Q: How does a small protein hold on to a surface where greasy side chains lie among lysines and arginines, whose charges are costly to take out of water? That is the problem posed by this site on SsrA-binding protein, from a bacterium of the candidate phyla. The binder is a 93-residue minibinder.

Target: MGEFVIATNKRAYHDYELLAQYEAGIVLTGNEIKAVRAKKVNLQGSFARVRYTRDVGEPELVVFNLHIGAGEIPTRTRKLLLHRGEIQKLIGKLQEKRLTLIPVRLYLKRGRAKLELGLGRGRKQYEKRERLKQKHRKRDLERELRAS

Starting design: SEEEVIRELDRAVSTALAFPDLPSPEELAEVIRRVEAGETLTYEKNGFRLILYKDEGEPVVRLISLATGRHFLAGISEDGLSAAEQLTPEEIQ

Predicted structure:
Amino acid sequence: MGEFVIATNKRAYHDYELLAQYEAGIVLTGNEIKAVRAKKVNLQGSFARVRYTRDVGEPELVVFNLHIGAGEIPTRTRKLLLHRGEIQKLIGKLQEKRLTLIPVRLYLKRGRAKLELGLGRGRKQYEKRERLKQKHRKRDLERELRAS
Amino acid sequence: SEEEVIRELDRAVSTALAFPDLPSPEELAEVIRRVEAGETLTYEKNGFRLILYKDEGEPVVRLISLATGRHFLAGISEDGLSAAEQLTPEEIQ
């Protein structure tokens, strides 16, 4: 069966070194799935985390700041579904390695919404310094070119 | 209201997830095999009617709220749920 891509988070590949990927289901209302099919989705700025339920502390995976153009709160926090056992392995990785889960694609698979999550390390100290260096050189070059 | 739908969707997901925790993983595996073979199975739990069947080659569970008549659909496997959503009236047909 083919996959139909709804949205891609192109910025994630620039901001993070993506070390692994996971396919998760996403829990949606009827209005939200309609909006997804209409491509009213923005993944930029979204991220996923493990959250514990209040009384028993069982882990759940949720996504924050995912924009779906439906309902009163388009960025409401939504539950994600992973295979049994994957959440426990993911918890260990997130705690030990200071990694972040970033939505990179939302797609339809047999008509059901799926979210591809990238397990990533932020491009921090080195990348920040290198980007700043190259940005100064690029600005200098652009000024030279525009002045001509 | 949207809040009521979201709360009921959450209850439906929890009901479907708790289904694999009754009485053993071997029982869930058997249920999935029967559905993959084309059988339709019906259960009631936590105020929902659960209908397990094969939809376009995949095992699914449809949850119907006995209180509100809302329909929810979730993909199901031996490893749990793969998706979950509220169905629209058009999709119920």
């Amino acid at each position: 069966m083919g996959e139909f891509v709804i949205a891609t988070n192109k910025r994630a590949y620039h901001d993070y070194e993506l070390l692994a990927q996971y396919e998760a289901g996403i829990v949606l209302t009827g209005n939200e799935i309609k909006a997804v099919r209409a491509k009213k989705v923005n993944l930029q700025g979204s991220f996923a985390r493990v959250r514990y339920t209040r009384d028993v502390g069982e882990p759940e995976l949720v996504v924050f700041n995912l924009h779906i153009g439906a309902g009163e709160i388009p960025t409401r926090t939504r539950k994600l579904l992973l295979h049994r056992g994957e959440i426990q392995k993911l918890i260990g990785k997130l705690q030990e390695k200071r990694l972040t889960l970033i939505p990179v694609r939302l797609y339809l698979k047999r008509g059901r919404a799926k979210l591809e999550l990238g397990l990533g390390r932020g491009r921090k100290q080195y990348e920040k310094r290198e980007r700043l260096k190259q940005k100064h050189r690029k600005r200098d070059l652009e000024r030279e070119l525009r002045a001509s | 209201s949207e809040e009521e739908v979201i709360r009921e969707l959450d209850r439906a997901v929890s009901t479907a997830l708790a289904f694999p925790d009754l009485p053993s993983p071997e029982e869930l595996a058997e249920v999935i095999r029967r559905v993959e073979a084309g059988e339709t199975l019906t259960y009631e739990k936590n105020g929902f009617r659960l209908i397990l069947y094969k939809d376009e080659g995949e095992p699914v569970v449809r949850l119907i709220s006995l209180a509100t008549g809302r329909h929810f659909l979730a993909g199901i496997s031996e490893d749990g749920l793969s998706a979950a959503e509220q169905l629209t009236p058009e999709e119920i047909q």

A: Every structure and binding outcome discussed here comes from computational prediction, not from measurement. The starting design has no reliably predicted position on the target. It is the first working design, the reference for each trial until a variant outperforms it.

Q: The first trial is D10Y, in the binder's first helix, where the aspartate has no dependable contacts. Is it predicted to sacrifice binding strength?

A: Yes, predicted strength falls. Trading a small acid for an aromatic ring leaves the binder's placement uncertain, so contacts offer no explanation.

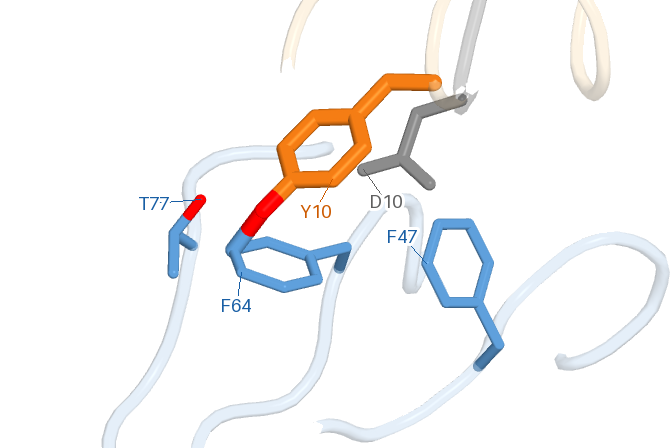
D10Y near target F47, F64 and T77, with the old binder overlaid on the new pose; in close-ups the old side chain is gray, the new one orange and the target's residues blue. Here and below, any dashes link polar atoms that lie close in one sampled model; the description keeps to bonds found in a majority of the models.

Q: How would V13L/T88K change the binder's engagement with the target? V13 is in the first helix and T88 in a loop, neither with a known partner.

A: It weakens predicted engagement. There is still no trustworthy pose, and the effects of the larger leucine and the added positive charge cannot be separated.

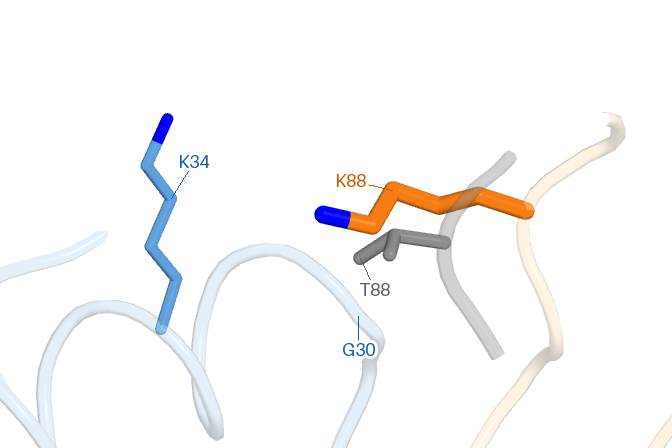
T88K beside target G30 and K34.

Q: Would you keep E85R or drop it? It reverses a charge in the binder's fifth strand, where the glutamate has no established contacts.

A: Drop it; predicted binding suffers. Extra positive charge might be unwelcome near a basic surface, but without a settled pose that is only a guess.

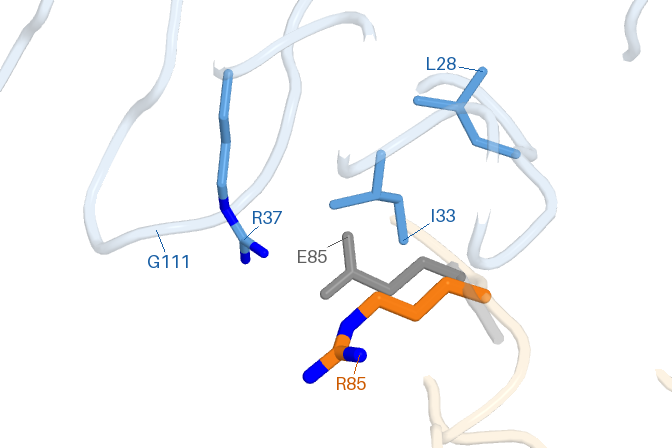
E85R with target L28, I33, R37 and G111.

Q: Assess whether G80A is likely to gain or lose affinity. The glycine, also in the fifth strand, has no defined contact.

A: It is predicted to gain affinity, and it joins the working design. The binder now takes a credible pose, with A80 against target H83. The methyl group supplies a little packing surface, and replacing glycine may also steady the strand.

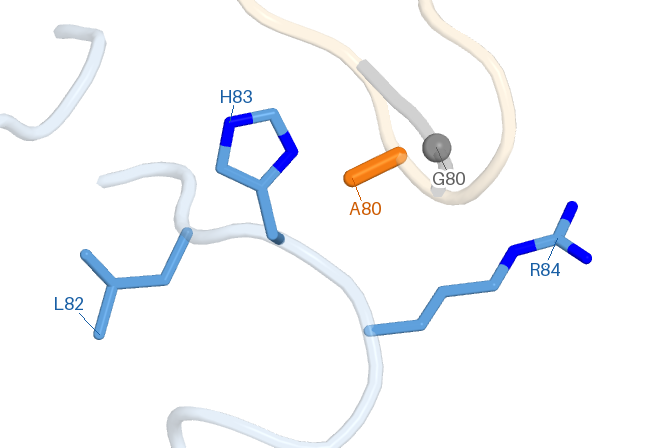
G80A beside target L82, H83 and R84.

Q: Binder Q86, in that strand, hydrogen-bonds to the backbones of target L28 and G30 and rests on T29 and G30. T88 lies against target G30 and K34. Does Q86W/T88Q sacrifice predicted strength?

A: No, predicted strength is about the same, and the working design stays as it is. The pose shifts, and neither new residue keeps a lasting contact. Binder D79 also loses its hydrogen bond to target H83, binder A84 its backbone bond to target L28, and binder L81 its packing on the target's own L81. The contacts do not explain why these losses cost so little.

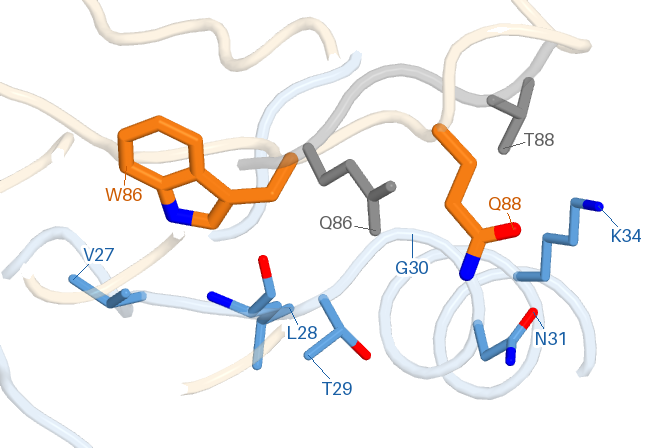
Q86W/T88Q with target V27, L28, T29, G30, N31 and K34.

Q: How would L9F/A80S change engagement? Binder L9, in the first helix, sits on target V27, L28 and T29, while A80 meets H83.

A: It greatly weakens predicted engagement, and the binder no longer docks convincingly. Phenylalanine may be too bulky for the leucine's place, or serine too polar for the alanine's. Either or both could be responsible.

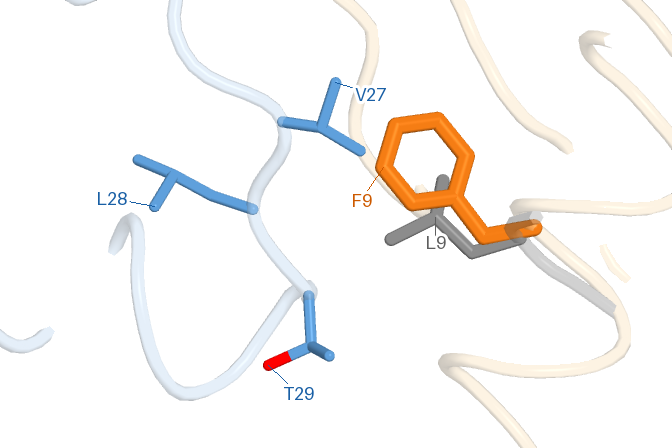
L9F near target V27, L28 and T29, with the variant overlaid on the earlier design's pose.

Q: Binder E85 only grazes target L28, I33 and R37. Would you keep E85A or drop it?

A: Drop it; predicted binding suffers badly, and the pose becomes unreliable. Such light contacts hardly account for that. Perhaps the position needs a long side chain to cover the nearby leucine and isoleucine.

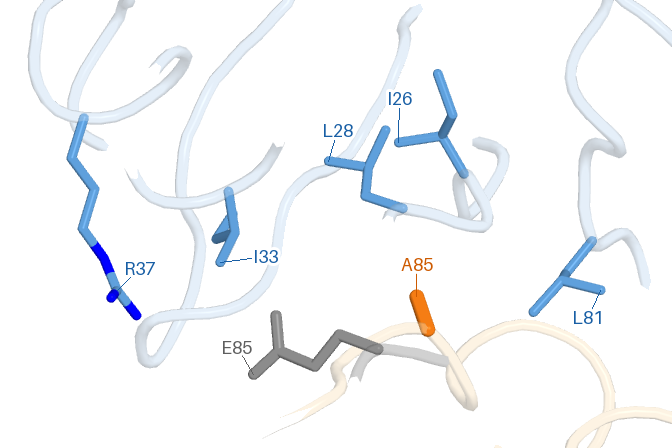
E85A with target I26, L28, I33, R37 and L81.

Q: Assess L17Y/A83F for a gain or loss of affinity. Binder L17, in the first helix, brushes target R84, and A83, in the fifth strand, lies against target R112.

A: A gain is predicted, and both mutations enter the working design. Y17 packs on R84 and F83 on R112. That arginine also changes its salt-bridge partner from binder E58 to binder E85. Aromatic rings offer broad faces that suit arginine side chains, which may explain the gain, though neither mutation can be credited alone.

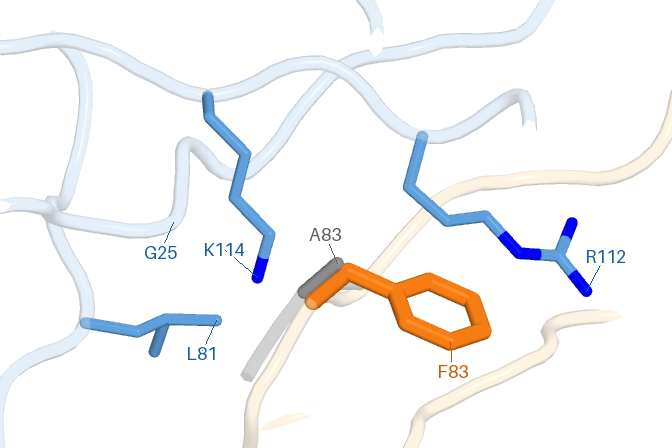
A83F among target G25, L81, R112 and K114.

Q: Binder E85 now packs on target I33 as well as pairing with R112, and Q86 retains its contacts with L28, T29 and G30. Does E85R/Q86E sacrifice predicted strength?

A: No, predicted strength improves greatly, and the pair is carried forward. R85 packs on target L28 and I33, despite the like charge of R37 nearby. E86 keeps the glutamine's contacts. Target R112 regains its salt bridge with binder E58 and forms a hydrogen bond with the backbone of binder D55.

Arginine's long stem plausibly covers the nonpolar patch, while the new glutamate partly offsets the change in charge. E85R alone was unfavorable in the starting design, so its value may depend on Q86E or on the mutations adopted since.

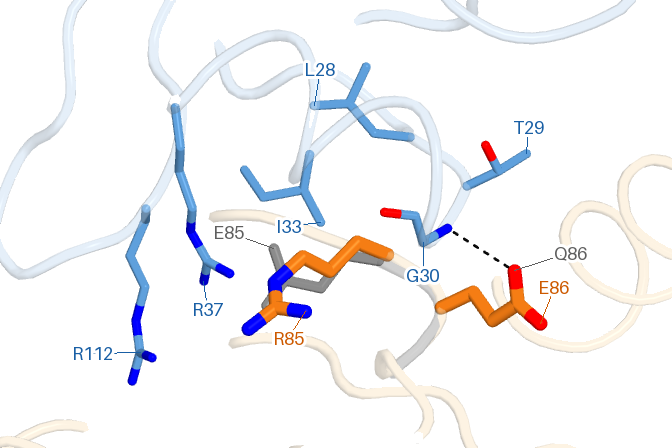
E85R/Q86E with target L28, T29, G30, I33, R37 and R112.

Q: How would P20M change engagement? This proline, in the binder's first helix, has no persistent contact with the target.

A: It strengthens predicted engagement and becomes part of the working design. Methionine makes no lasting contact either, but binder D21 gains a salt bridge with target R84, and binder A84 now packs on target V27. The effect looks indirect: removing proline's backbone constraint may let its neighbors settle differently.

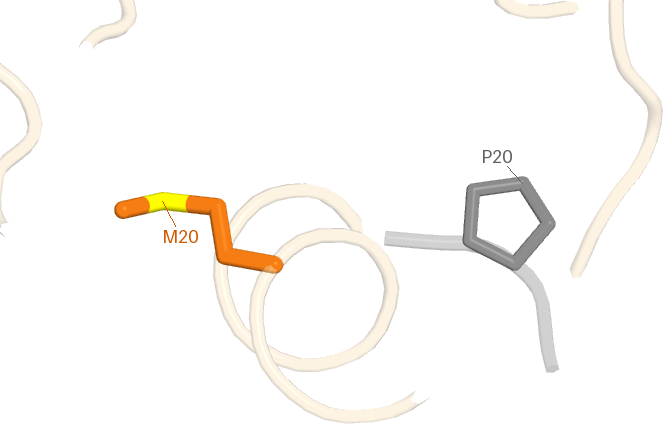
P20M with the old binder overlaid on the new pose, and no target residue near enough to be drawn.

Q: Binder D79, in a loop, packs against and hydrogen-bonds to target H83, and makes a backbone hydrogen bond with R84. Would you keep D79Y or drop it?

A: Drop it; predicted binding is much poorer. Tyrosine only skims H83 and R84, and both hydrogen bonds are gone. A short acid probably fits this basic spot at a distance that lets the backbones pair, which the large ring does not reproduce.

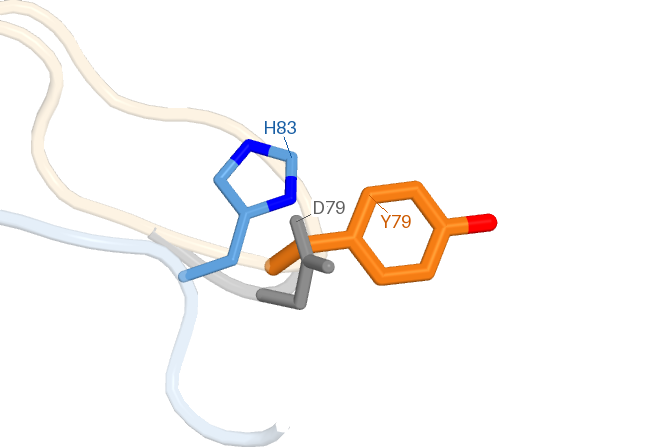
D79Y beside target H83.

Q: Assess whether F83K is likely to gain or lose affinity. The phenylalanine rests on target R112.

A: It is likely to lose a great deal of predicted affinity, and no dependable pose remains. Lysine removes the ring and would bring a positive charge toward target R112 and K114, so repulsion may compound the lost packing.

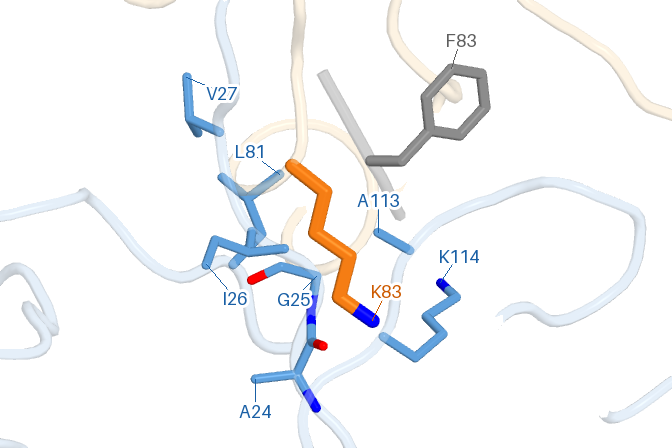
F83K near target A24, G25, I26, V27, L81, A113 and K114, with the variant overlaid on the earlier design's pose.

Q: Binder V13 packs on target V27. Does V13A sacrifice predicted strength?

A: Yes, by a wide margin. Alanine has no steady hold on the target, and along the same helix V5 loses its packing on target T29 and D10 its salt bridge with target K79. Binder M20 gains a backbone hydrogen bond to target R84, and binder E2 is no longer near the like-charged target E32, but these do not compensate. Valine seems to help seat the whole helix.

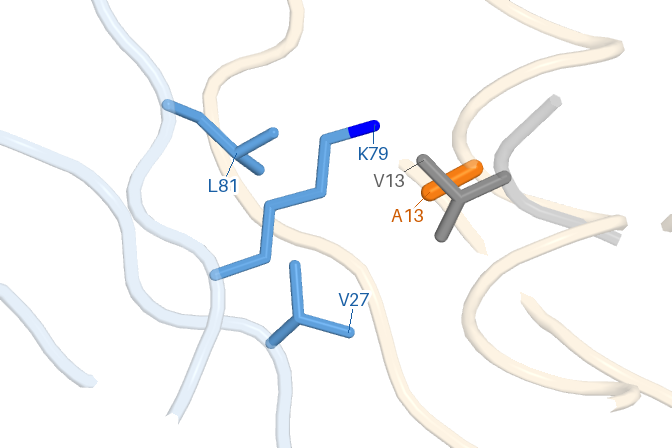
V13A with target V27, K79 and L81.

Q: How would F83S change engagement, again replacing the ring that lies on target R112?

A: It sharply weakens predicted engagement. Serine still touches R112, and binder E58 picks up packing on target R110. Since serine is uncharged, repulsion cannot be the whole story at this position. Alanine was tolerated in earlier designs, so the likeliest reading is a preference for nonpolar surface.

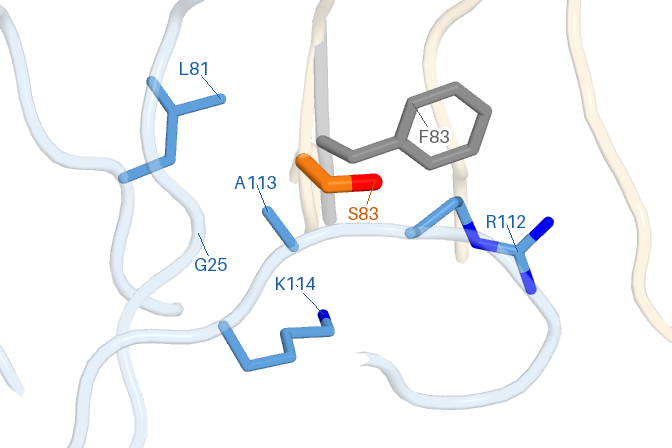
F83S among target G25, L81, R112, A113 and K114.

Q: Binder L81, in the fifth strand, packs against target L81. Would you keep L81R or drop it?

A: Drop it; predicted binding falls steeply. Arginine reaches target L81 and L82 but carries its charge close to target R84. Binder D79 loses its backbone bond to R84, and A80 its packing on H83. Repulsion probably pushes this stretch out of place.

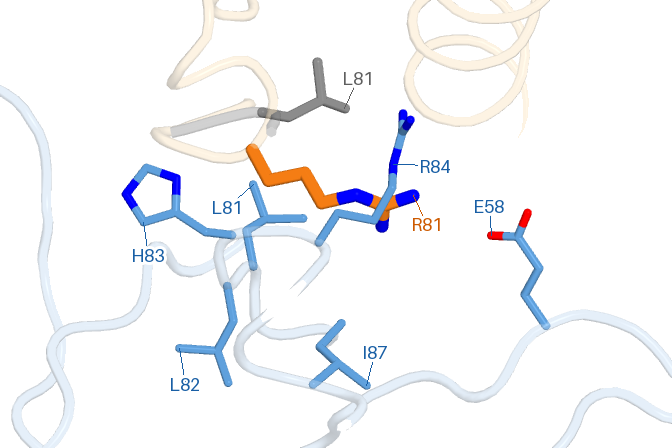
L81R with target E58, L81, L82, H83, R84 and I87.

Q: Which design comes out best overall?

A: The one carrying L17Y/P20M/G80A/A83F/E85R/Q86E. It is predicted to bind far better than the start, with a confidently modelled interface in which Y17 now rests on target L81.

Final design: SEEEVIRELDRAVSTAYAFMDLPSPEELAEVIRRVEAGETLTYEKNGFRLILYKDEGEPVVRLISLATGRHFLAGISEDALSFARELTPEEIQ

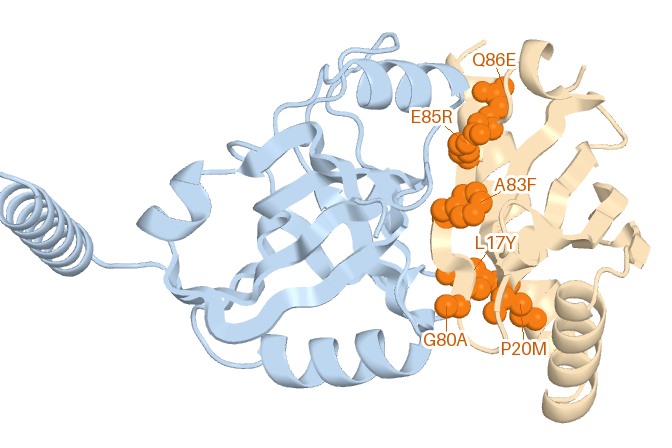
The whole final complex, with the target pale blue, the binder pale orange and the side chains that differ from the start as orange spheres.

Q: What does this target want from a binder?

A: The predictions favor a strand and a helix sharing the interface. The binder's fifth strand makes backbone hydrogen bonds to target L28 through positions 84 and 86. Along and just before it, they favor a short acid at 79 and alanine at 80 against target H83, leucine at 81 on target L81, and phenylalanine at 83 on target R112. Position 85 appears to need a long side chain over target L28 and I33, with arginine favored only in a design that also has glutamate at 86.

On the helix, the favored design uses L9 and V13 to cover target V27, tyrosine at 17, and methionine in place of proline at 20. Binder D10, D21 and D55 pair with target K79, R84 and R112, respectively. The predictions argue against positive charge at 81 or 83, serine at 83, a bulky ring at 79, and shrinking 13 or 85 to alanine.